The target is a nonstructural protein from Microviridae sp.

Target sequence: MKLTIFSIYDEKAQAFITPFALPQAGMAMRTFADCCNNPEHAFGKHPHDYTLFQIGEFDDETAAITPTKKPLGNGVEFVALELADKQEQLEMTAALDEQEEKTDDVTGTAFPANA

Starting minibinder sequence: SNEEKKIEEELERLYTGMFDVIYKRYEAERKFKKGKLSEEEYERLMAEYEKEWKEIMREIAEAEKRQ

Structure prediction before any mutation:
């Protein structure tokens, strides 16, 4: 099985945190983003200080390591992405409510919007 | 399924705990380098965090087998 090797770069200290390897890179990225979006979590207190990196892959059958250095995102980018998604969802909800209101003003054929 | 959703929620909890351990280890290392922890206190904390790390990694592996 191939594992993704991650590290977190502390921008203030200019140092990489001890690496860790995980089989589910998507879960790791999503959970890091959740930590950054939680102001009570250590990473969420100063999300701009921390950048998630992919630094390699590890094959647990051969012990092969493929090095890389790919930034996956700074904590503030994950905060900004969540805010953008919330704004888009609010705009979609507002558009649906406006369309329902217009439909209600027209005699004959109104369909309620589902939430 | 309901079982699949429970496993996903458990993995999210475990990964969050993993990030907590990563931060705690890093903070202890920084404090030690700055002379804010004794060697004995640093070694005790790092041993505690290694135990937490091993348990979390074991639980992640078990949960992933059930997916």
């Amino acid at each position: 099985m191939k594992l993704t090797i991650f590290s977190i770069y502390d921008e203030k200290a200019q140092a990489f945190i001890t690496p860790f390897a995980l089989p589910q890179a998507g879960m790791a990225m999503r959970t890091f983003a959740d930590c950054c979006n939680n102001p009570e979590h250590a990473f969420g207190k100063h999300p701009h200080d921390y950048t998630l990196f992919q630094i390699g892959e590890f094959d647990d059958e051969t012990a092969a390591i493929t090095p890389t250095k790919k930034p996956l995102g700074n904590g503030v980018e994950f905060v900004a992405l969540e805010l953008a998604d919330k704004q888009e969802q609010l705009e979609m909800t507002a558009a649906l409510d406006e369309q329902e209101e217009k439909t209600d003003d027209v005699t004959g054929t109104a369909f309620p919007a589902n939430a | 399924s309901n079982e699949e959703k429970k496993i996903e929620e458990e993995l999210e909890r475990l990964y969050t705990g993993m990030f907590d351990v990563i931060y705690k280890r890093y903070e202890a290392e920084r404090k030690f380098k700055k002379g804010k922890l004794s060697e004995e206190e640093y070694e005790r904390l790092m041993a505690e965090y290694e135990k937490e790390w091993k348990e979390i990694m074991r639980e992640i592996a078990e949960a992933e087998k059930r997916q």

All structures and outcomes described here are computed predictions, not experimental measurements.

The first mutant is E8->D + Y15->I + D20->E. In the starting binder, E8 touches target M27 and forms a salt bridge with target R30, Y15 lies against target L22, M27, A28 and T31, and D20 hydrogen-bonds to target H41. Predicted affinity is far lower than for the starting design, which remains the running best. The mutant cannot be placed reliably on the target, so contacts do not explain the loss.

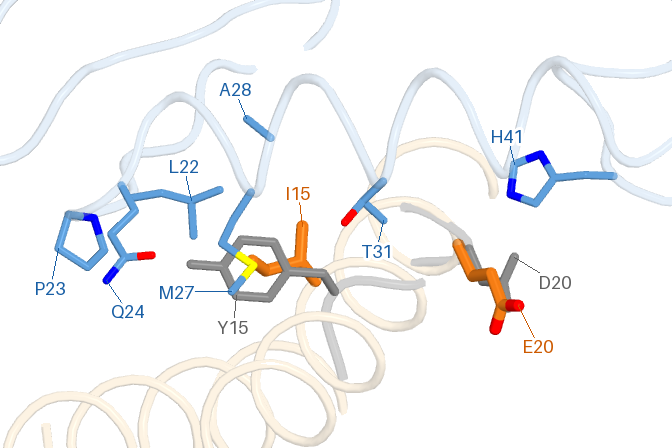
Y15->I + D20->E near target L22, M27, T31 and H41, with old side chains gray, new ones orange and target residues blue. Throughout, dashed lines are the polar contacts of just the one model drawn; some don't hold up in repeat predictions, and the text doesn't count them.

Y15->L + I22->G changes the same tyrosine and an isoleucine that rests on target F20, both in the binder's first helix. This mutant is predicted to be a much weaker binder. L15 reaches only target M27 and T31, G22 merely grazes target I17, and the polar contacts of binder E8 and D20 disappear. The smaller side chains probably leave too much nonpolar surface uncovered, and glycine may also destabilize the helix.

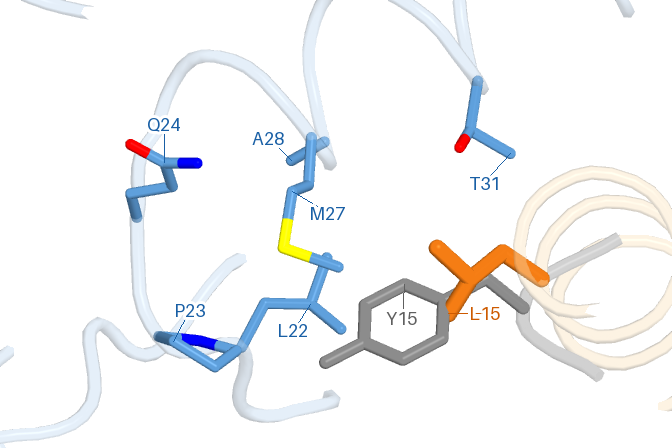
Y15->L beside target L22, M27, A28 and T31.

In E12->Q + I22->L + R30->V, the original E12 touches target M27 and pairs with target R30, I22 meets target F20, and binder R30 pairs with target D10. The combination appears to compromise modelled binding. Q12 still touches target R30 and binder L22 keeps target F20, but V30 has no lasting contact. Both salt bridges vanish, along with that of binder E8, which may account for the decline.

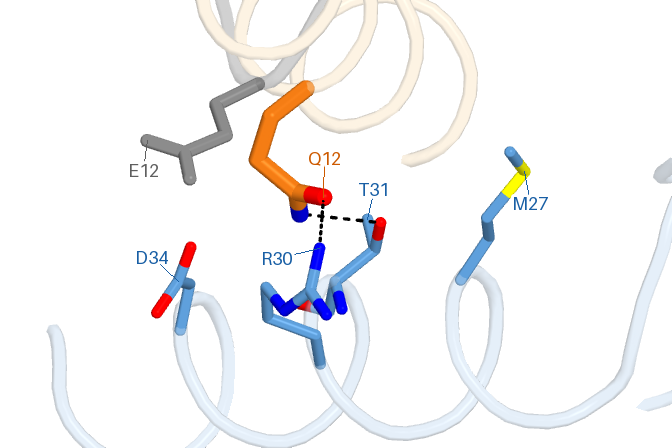
E12->Q with target M27, R30, T31 and D34.

E12->L + I22->L + Y23->F revisits two of those positions and alters binder Y23, which sits against target A42 and F43. As a result, predicted affinity is gained, and this mutant becomes the running best. L12 lies across target M27, R30 and T31, binder L22 touches target T18 as well as F20, and F23 adds target Y50. Nonpolar packing at these sites seems to outweigh the lost salt bridge and some lost contacts elsewhere, although no single mutation can be credited.

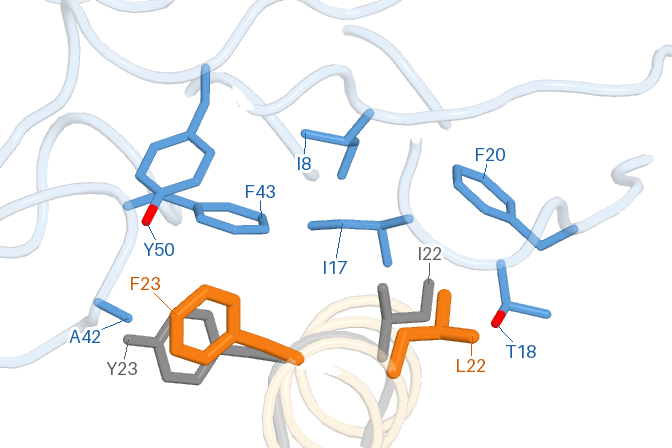
Y23->F + I22->L among target T18, F20, A42, F43 and Y50.

E9->Q + L12->K + E64->D replaces the new leucine on target M27, R30 and T31, together with E9, which has no stable contact, and E64, which touches target P23 from the second helix. Predicted association is disfavored relative to the running best. K12 trades the leucine's contacts for a salt bridge with target D34, and D64 adds a hydrogen bond to target Q24, while binder E8 loses its salt bridge. The new contacts apparently do not repay what is given up around target R30.

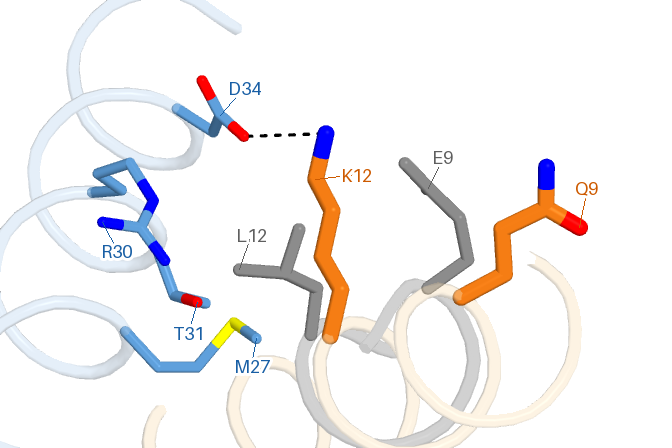
L12->K + E9->Q near target M27, R30, T31 and D34.

L12->F + E64->D puts an aromatic ring at the same leucine site and again shortens the glutamate beside target P23. Predicted affinity is similar to that of the running best, which is retained. F12 covers target M27 and R30, while D64 makes no stable contact. Position 12 thus seems to accept either hydrophobic residue, and the preceding loss more likely stems from K12 or Q9 than from D64.

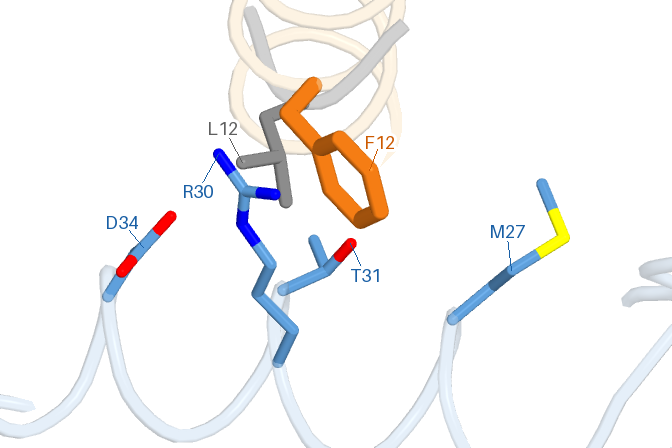
L12->F with target M27, R30, T31 and D34.

E9->V + F19->Y + R30->W alters the noncontacting E9, the binder arginine paired with target D10, and F19, which sits in a pocket of target I8, F20, T31, F32, C35 and F43. The mutant is expected to be a much weaker binder. Y19 keeps these neighbors and hydrogen-bonds to the backbone of target A28, V9 stays off the target, and W30 only brushes target A13. Burying a hydroxyl in a largely nonpolar pocket, losing the salt bridge, or both could be responsible.

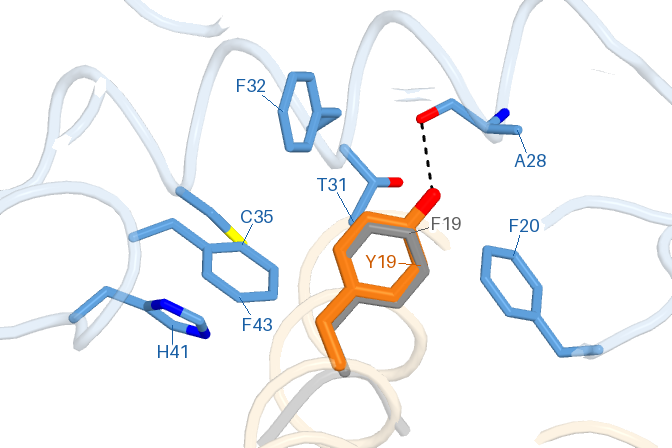
F19->Y among target F20, A28, T31, F32, C35 and F43.

Y15->S + D20->L replaces the tyrosine lying on target L22, M27 and T31 and the aspartate bonded to target H41. The pair appears to compromise predicted binding severely. Both new side chains make only glancing contact, and binder E8, M18 and E64 lose interactions as well. Serine is probably too small and polar for this patch, though the missing hydrogen bond may contribute.

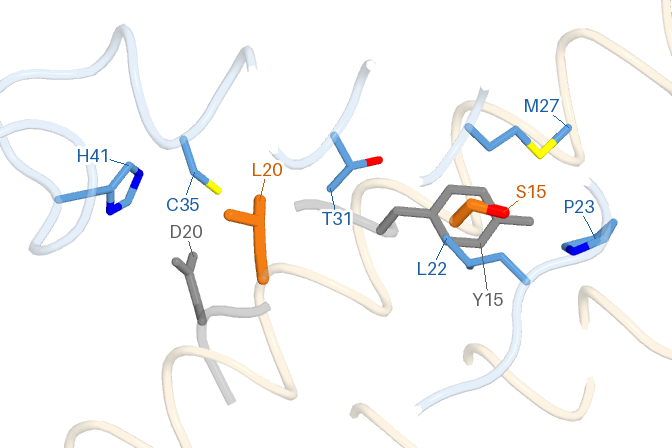
Y15->S + D20->L near target L22, M27, T31 and H41.

D20->P + L22->D + F23->V changes the middle of the first helix, where D20 bonds to target H41, L22 covers target T18 and F20, and F23 meets target A42, F43 and Y50. A large amount of computed affinity is lost. No reliable bound arrangement emerges, so any explanation rests on general chemistry: proline disrupts helices, aspartate brings charge to a nonpolar surface, and valine fills less space than phenylalanine.

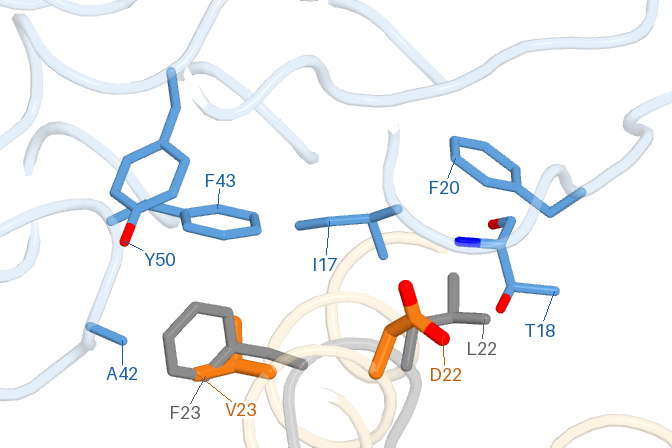
F23->V + L22->D, overlaid on the earlier design's pose, with target T18, F20, A42, F43 and Y50.

F19->I + Y26->H alters the phenylalanine in the pocket around target F20 and F43, and a tyrosine that touches target I17 and hydrogen-bonds to target D10. Predicted association is favored over the running best, and both mutations are carried forward. I19 touches only target F20, T31 and F43, while H26 preserves the tyrosine's interactions. Binder Y15 gains target P23 as E64 loses it, and binder E27 approaches the like-charged target D10. The contacts do not clearly explain the gain, though smaller side chains may let the helix seat better.

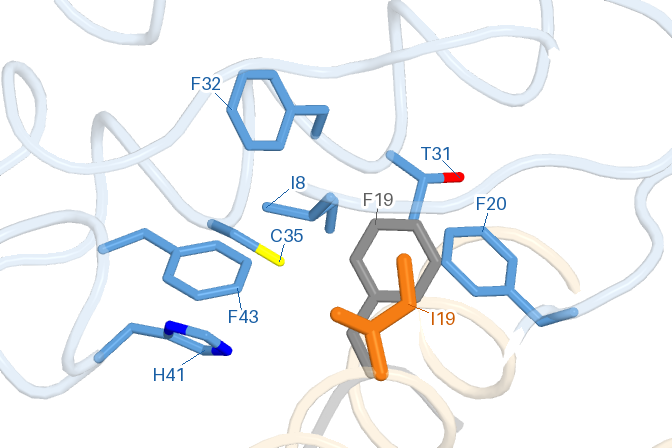
F19->I among target I8, F20, T31, F32, C35 and F43.

R30->L + K54->A + E64->Q replaces binder R30, now resting on target A13 without its salt bridge, and two second-helix residues with no stable contact. Predicted affinity is similar, and the running best is unchanged. L30 keeps target A13, and the other two stay away from the target, suggesting that these charges matter little in this design.

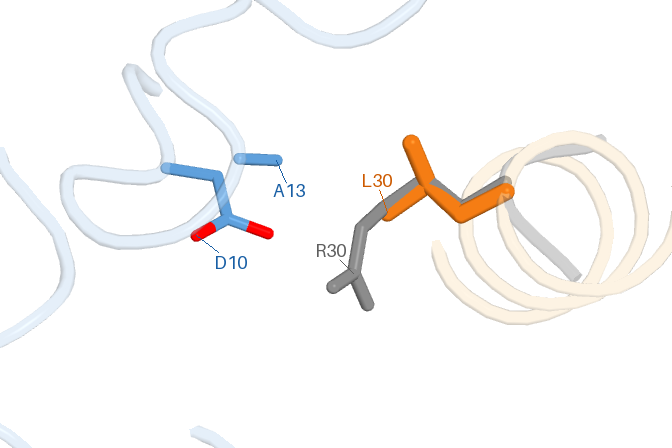
R30->L beside target D10 and A13, with the earlier binder overlaid on the new pose.

E8->L + E64->M exchanges two glutamates, the first paired with target R30 and the second lacking a target partner. The mutant is a weaker binder by prediction. L8 touches target M27, and M64 finds no lasting contact. The likely cost is the salt bridge, for which the new nonpolar contact seems a poor substitute.

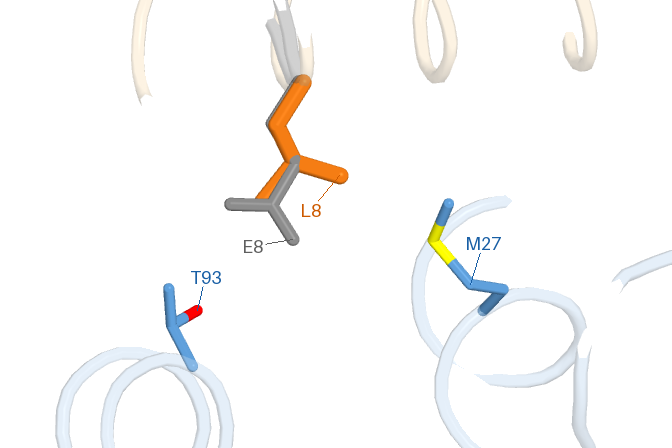
E8->L with target M27 and T93, the earlier binder overlaid on the new pose.

Y15->R + T16->V changes adjacent binder residues, Y15 on target L22, P23, M27 and T31, and T16 on target C35. The pair appears neutral for modelled binding and is not carried forward. R15 retains target L22 and M27, V16 touches target T31 and C35, and binder I19 also reaches C35. The added packing may offset the arginine's narrower coverage.

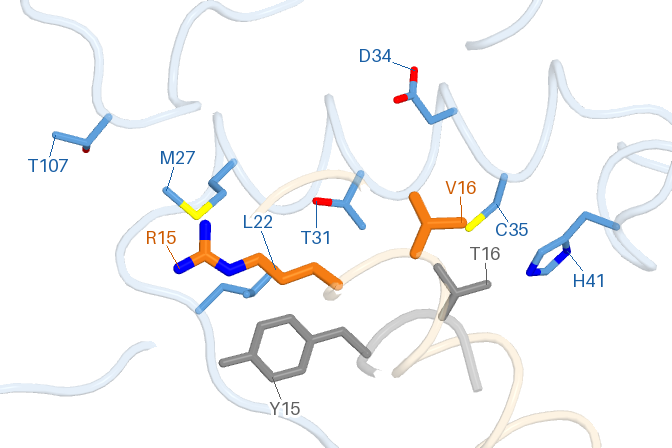
Y15->R + T16->V near target L22, M27, T31 and C35.

In M18->S + L22->V + H26->L, the original M18 lies on target F20 and L22, binder L22 covers target T18 and F20, and H26 engages target D10 and I17. Predicted affinity is lost by a wide margin. The modelled complex is too uncertain to assign contacts. Thinner packing around target F20 and removal of the hydrogen bond to target D10 are plausible causes that cannot be separated.

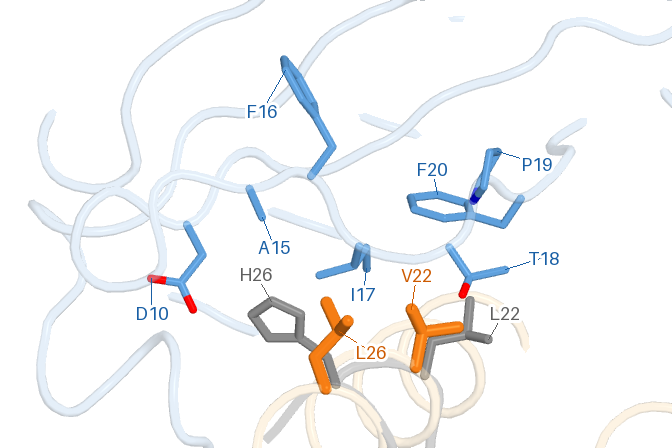
H26->L + L22->V, overlaid on the earlier design's pose, with target D10, I17, T18 and F20.

Y15->V + A63->L + K65->V alters the tyrosine spanning target L22, P23, M27 and T31, plus two second-helix residues outside the interface. Computed association is disfavored relative to the running best. V15 keeps only target L22 and T31, binder I19 loses target T31, and L63 and V65 form no stable contacts. As with the other small replacements for Y15, reduced coverage is a likely cause.

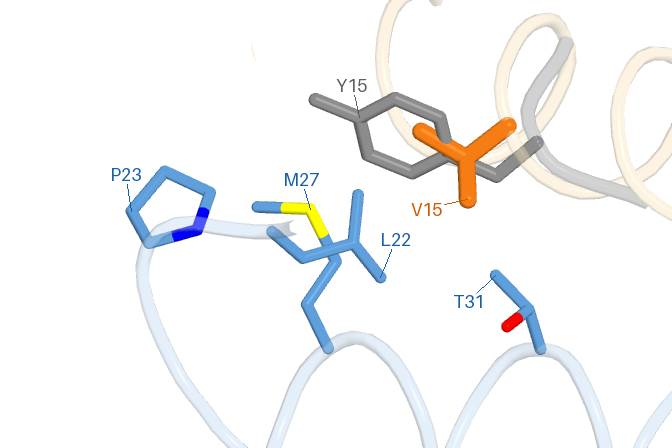
Y15->V beside target L22, P23, M27 and T31.

Y15->R + E64->Q combines arginine at that same tyrosine site with a change to the noncontacting E64. Predicted affinity is lower than for the running best. R15 again holds target L22 and M27 but not P23 or T31, and binder I19 again gains target C35. Since E64->Q belongs to an earlier neutral mutant, the result suggests that arginine carries a cost, which V16 may have compensated in Y15->R + T16->V.

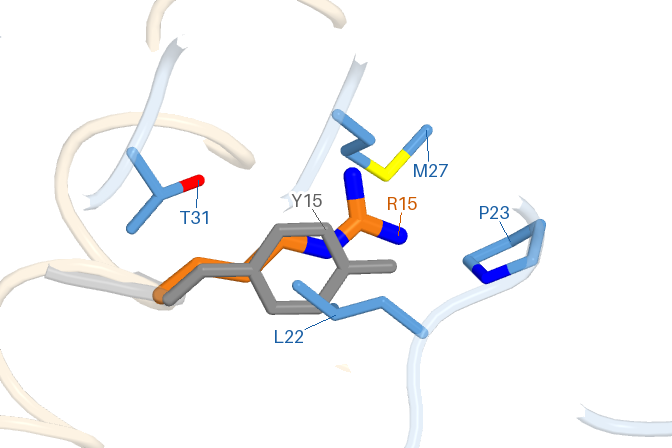
Y15->R with target L22, P23, M27 and T31.

I19->F + D20->H changes the isoleucine on target F20, T31 and F43 and an aspartate that now only grazes target H41. This mutant is predicted to be a weaker binder. F19 regains target I8, F32 and C35, H20 remains marginal, and binder Q67 bonds to target Q24, while binder Y15 loses target P23. The outcome fits a preference for isoleucine at position 19 despite its fewer contacts, although H20 may share the responsibility.

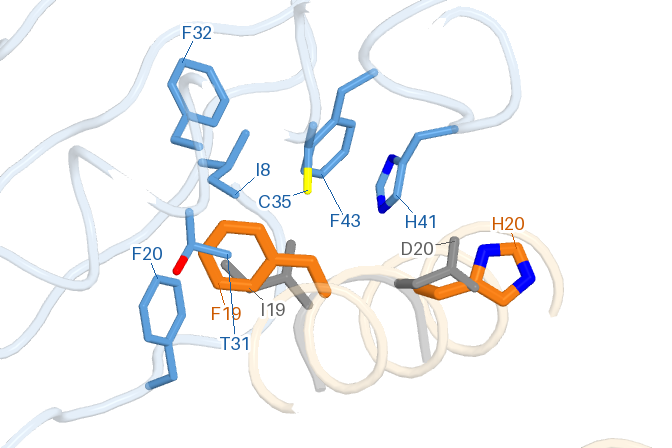
I19->F + D20->H among target F20, T31, F32, C35, H41 and F43.

The overall best design carries E12->L + F19->I + I22->L + Y23->F + Y26->H. It is predicted to bind far better than the starting design, and its interface is modelled with confidence.

Final sequence: SNEEKKIEEELLRLYTGMIDVLFKRHEAERKFKKGKLSEEEYERLMAEYEKEWKEIMREIAEAEKRQ

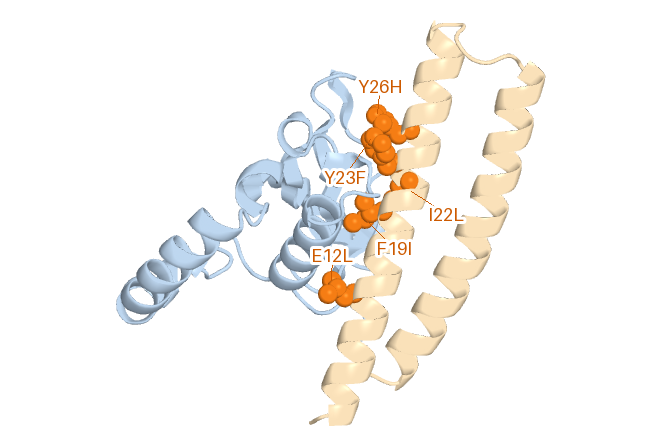
The final complex, with the target pale blue, the binder pale orange and the side chains that differ from the start as orange spheres.

The predictions favor a binder whose first helix presents a mostly hydrophobic face with a polar contact near each end. On that face, they favor leucine or phenylalanine at position 12 against target R30, and tyrosine at 15 across target L22, P23, M27 and T31. Binder M18, I19 and L22 surround target F20, and binder F23 meets target A42, F43 and Y50. The polar contacts come from glutamate at 8, paired with target R30, and a hydrogen-bonding ring such as histidine at 26, facing target D10. Because every mutant combines mutations, these individual preferences are inferences.

Binder positions 30, 54 and 64 appear tolerant in the final design. The predictions argue against small side chains at 15, lysine at 12, tyrosine at 19, removal of the charge at 8, shrinking the residues at 18, 22 and 23 to small or polar ones, and glycine or proline within the binding helix.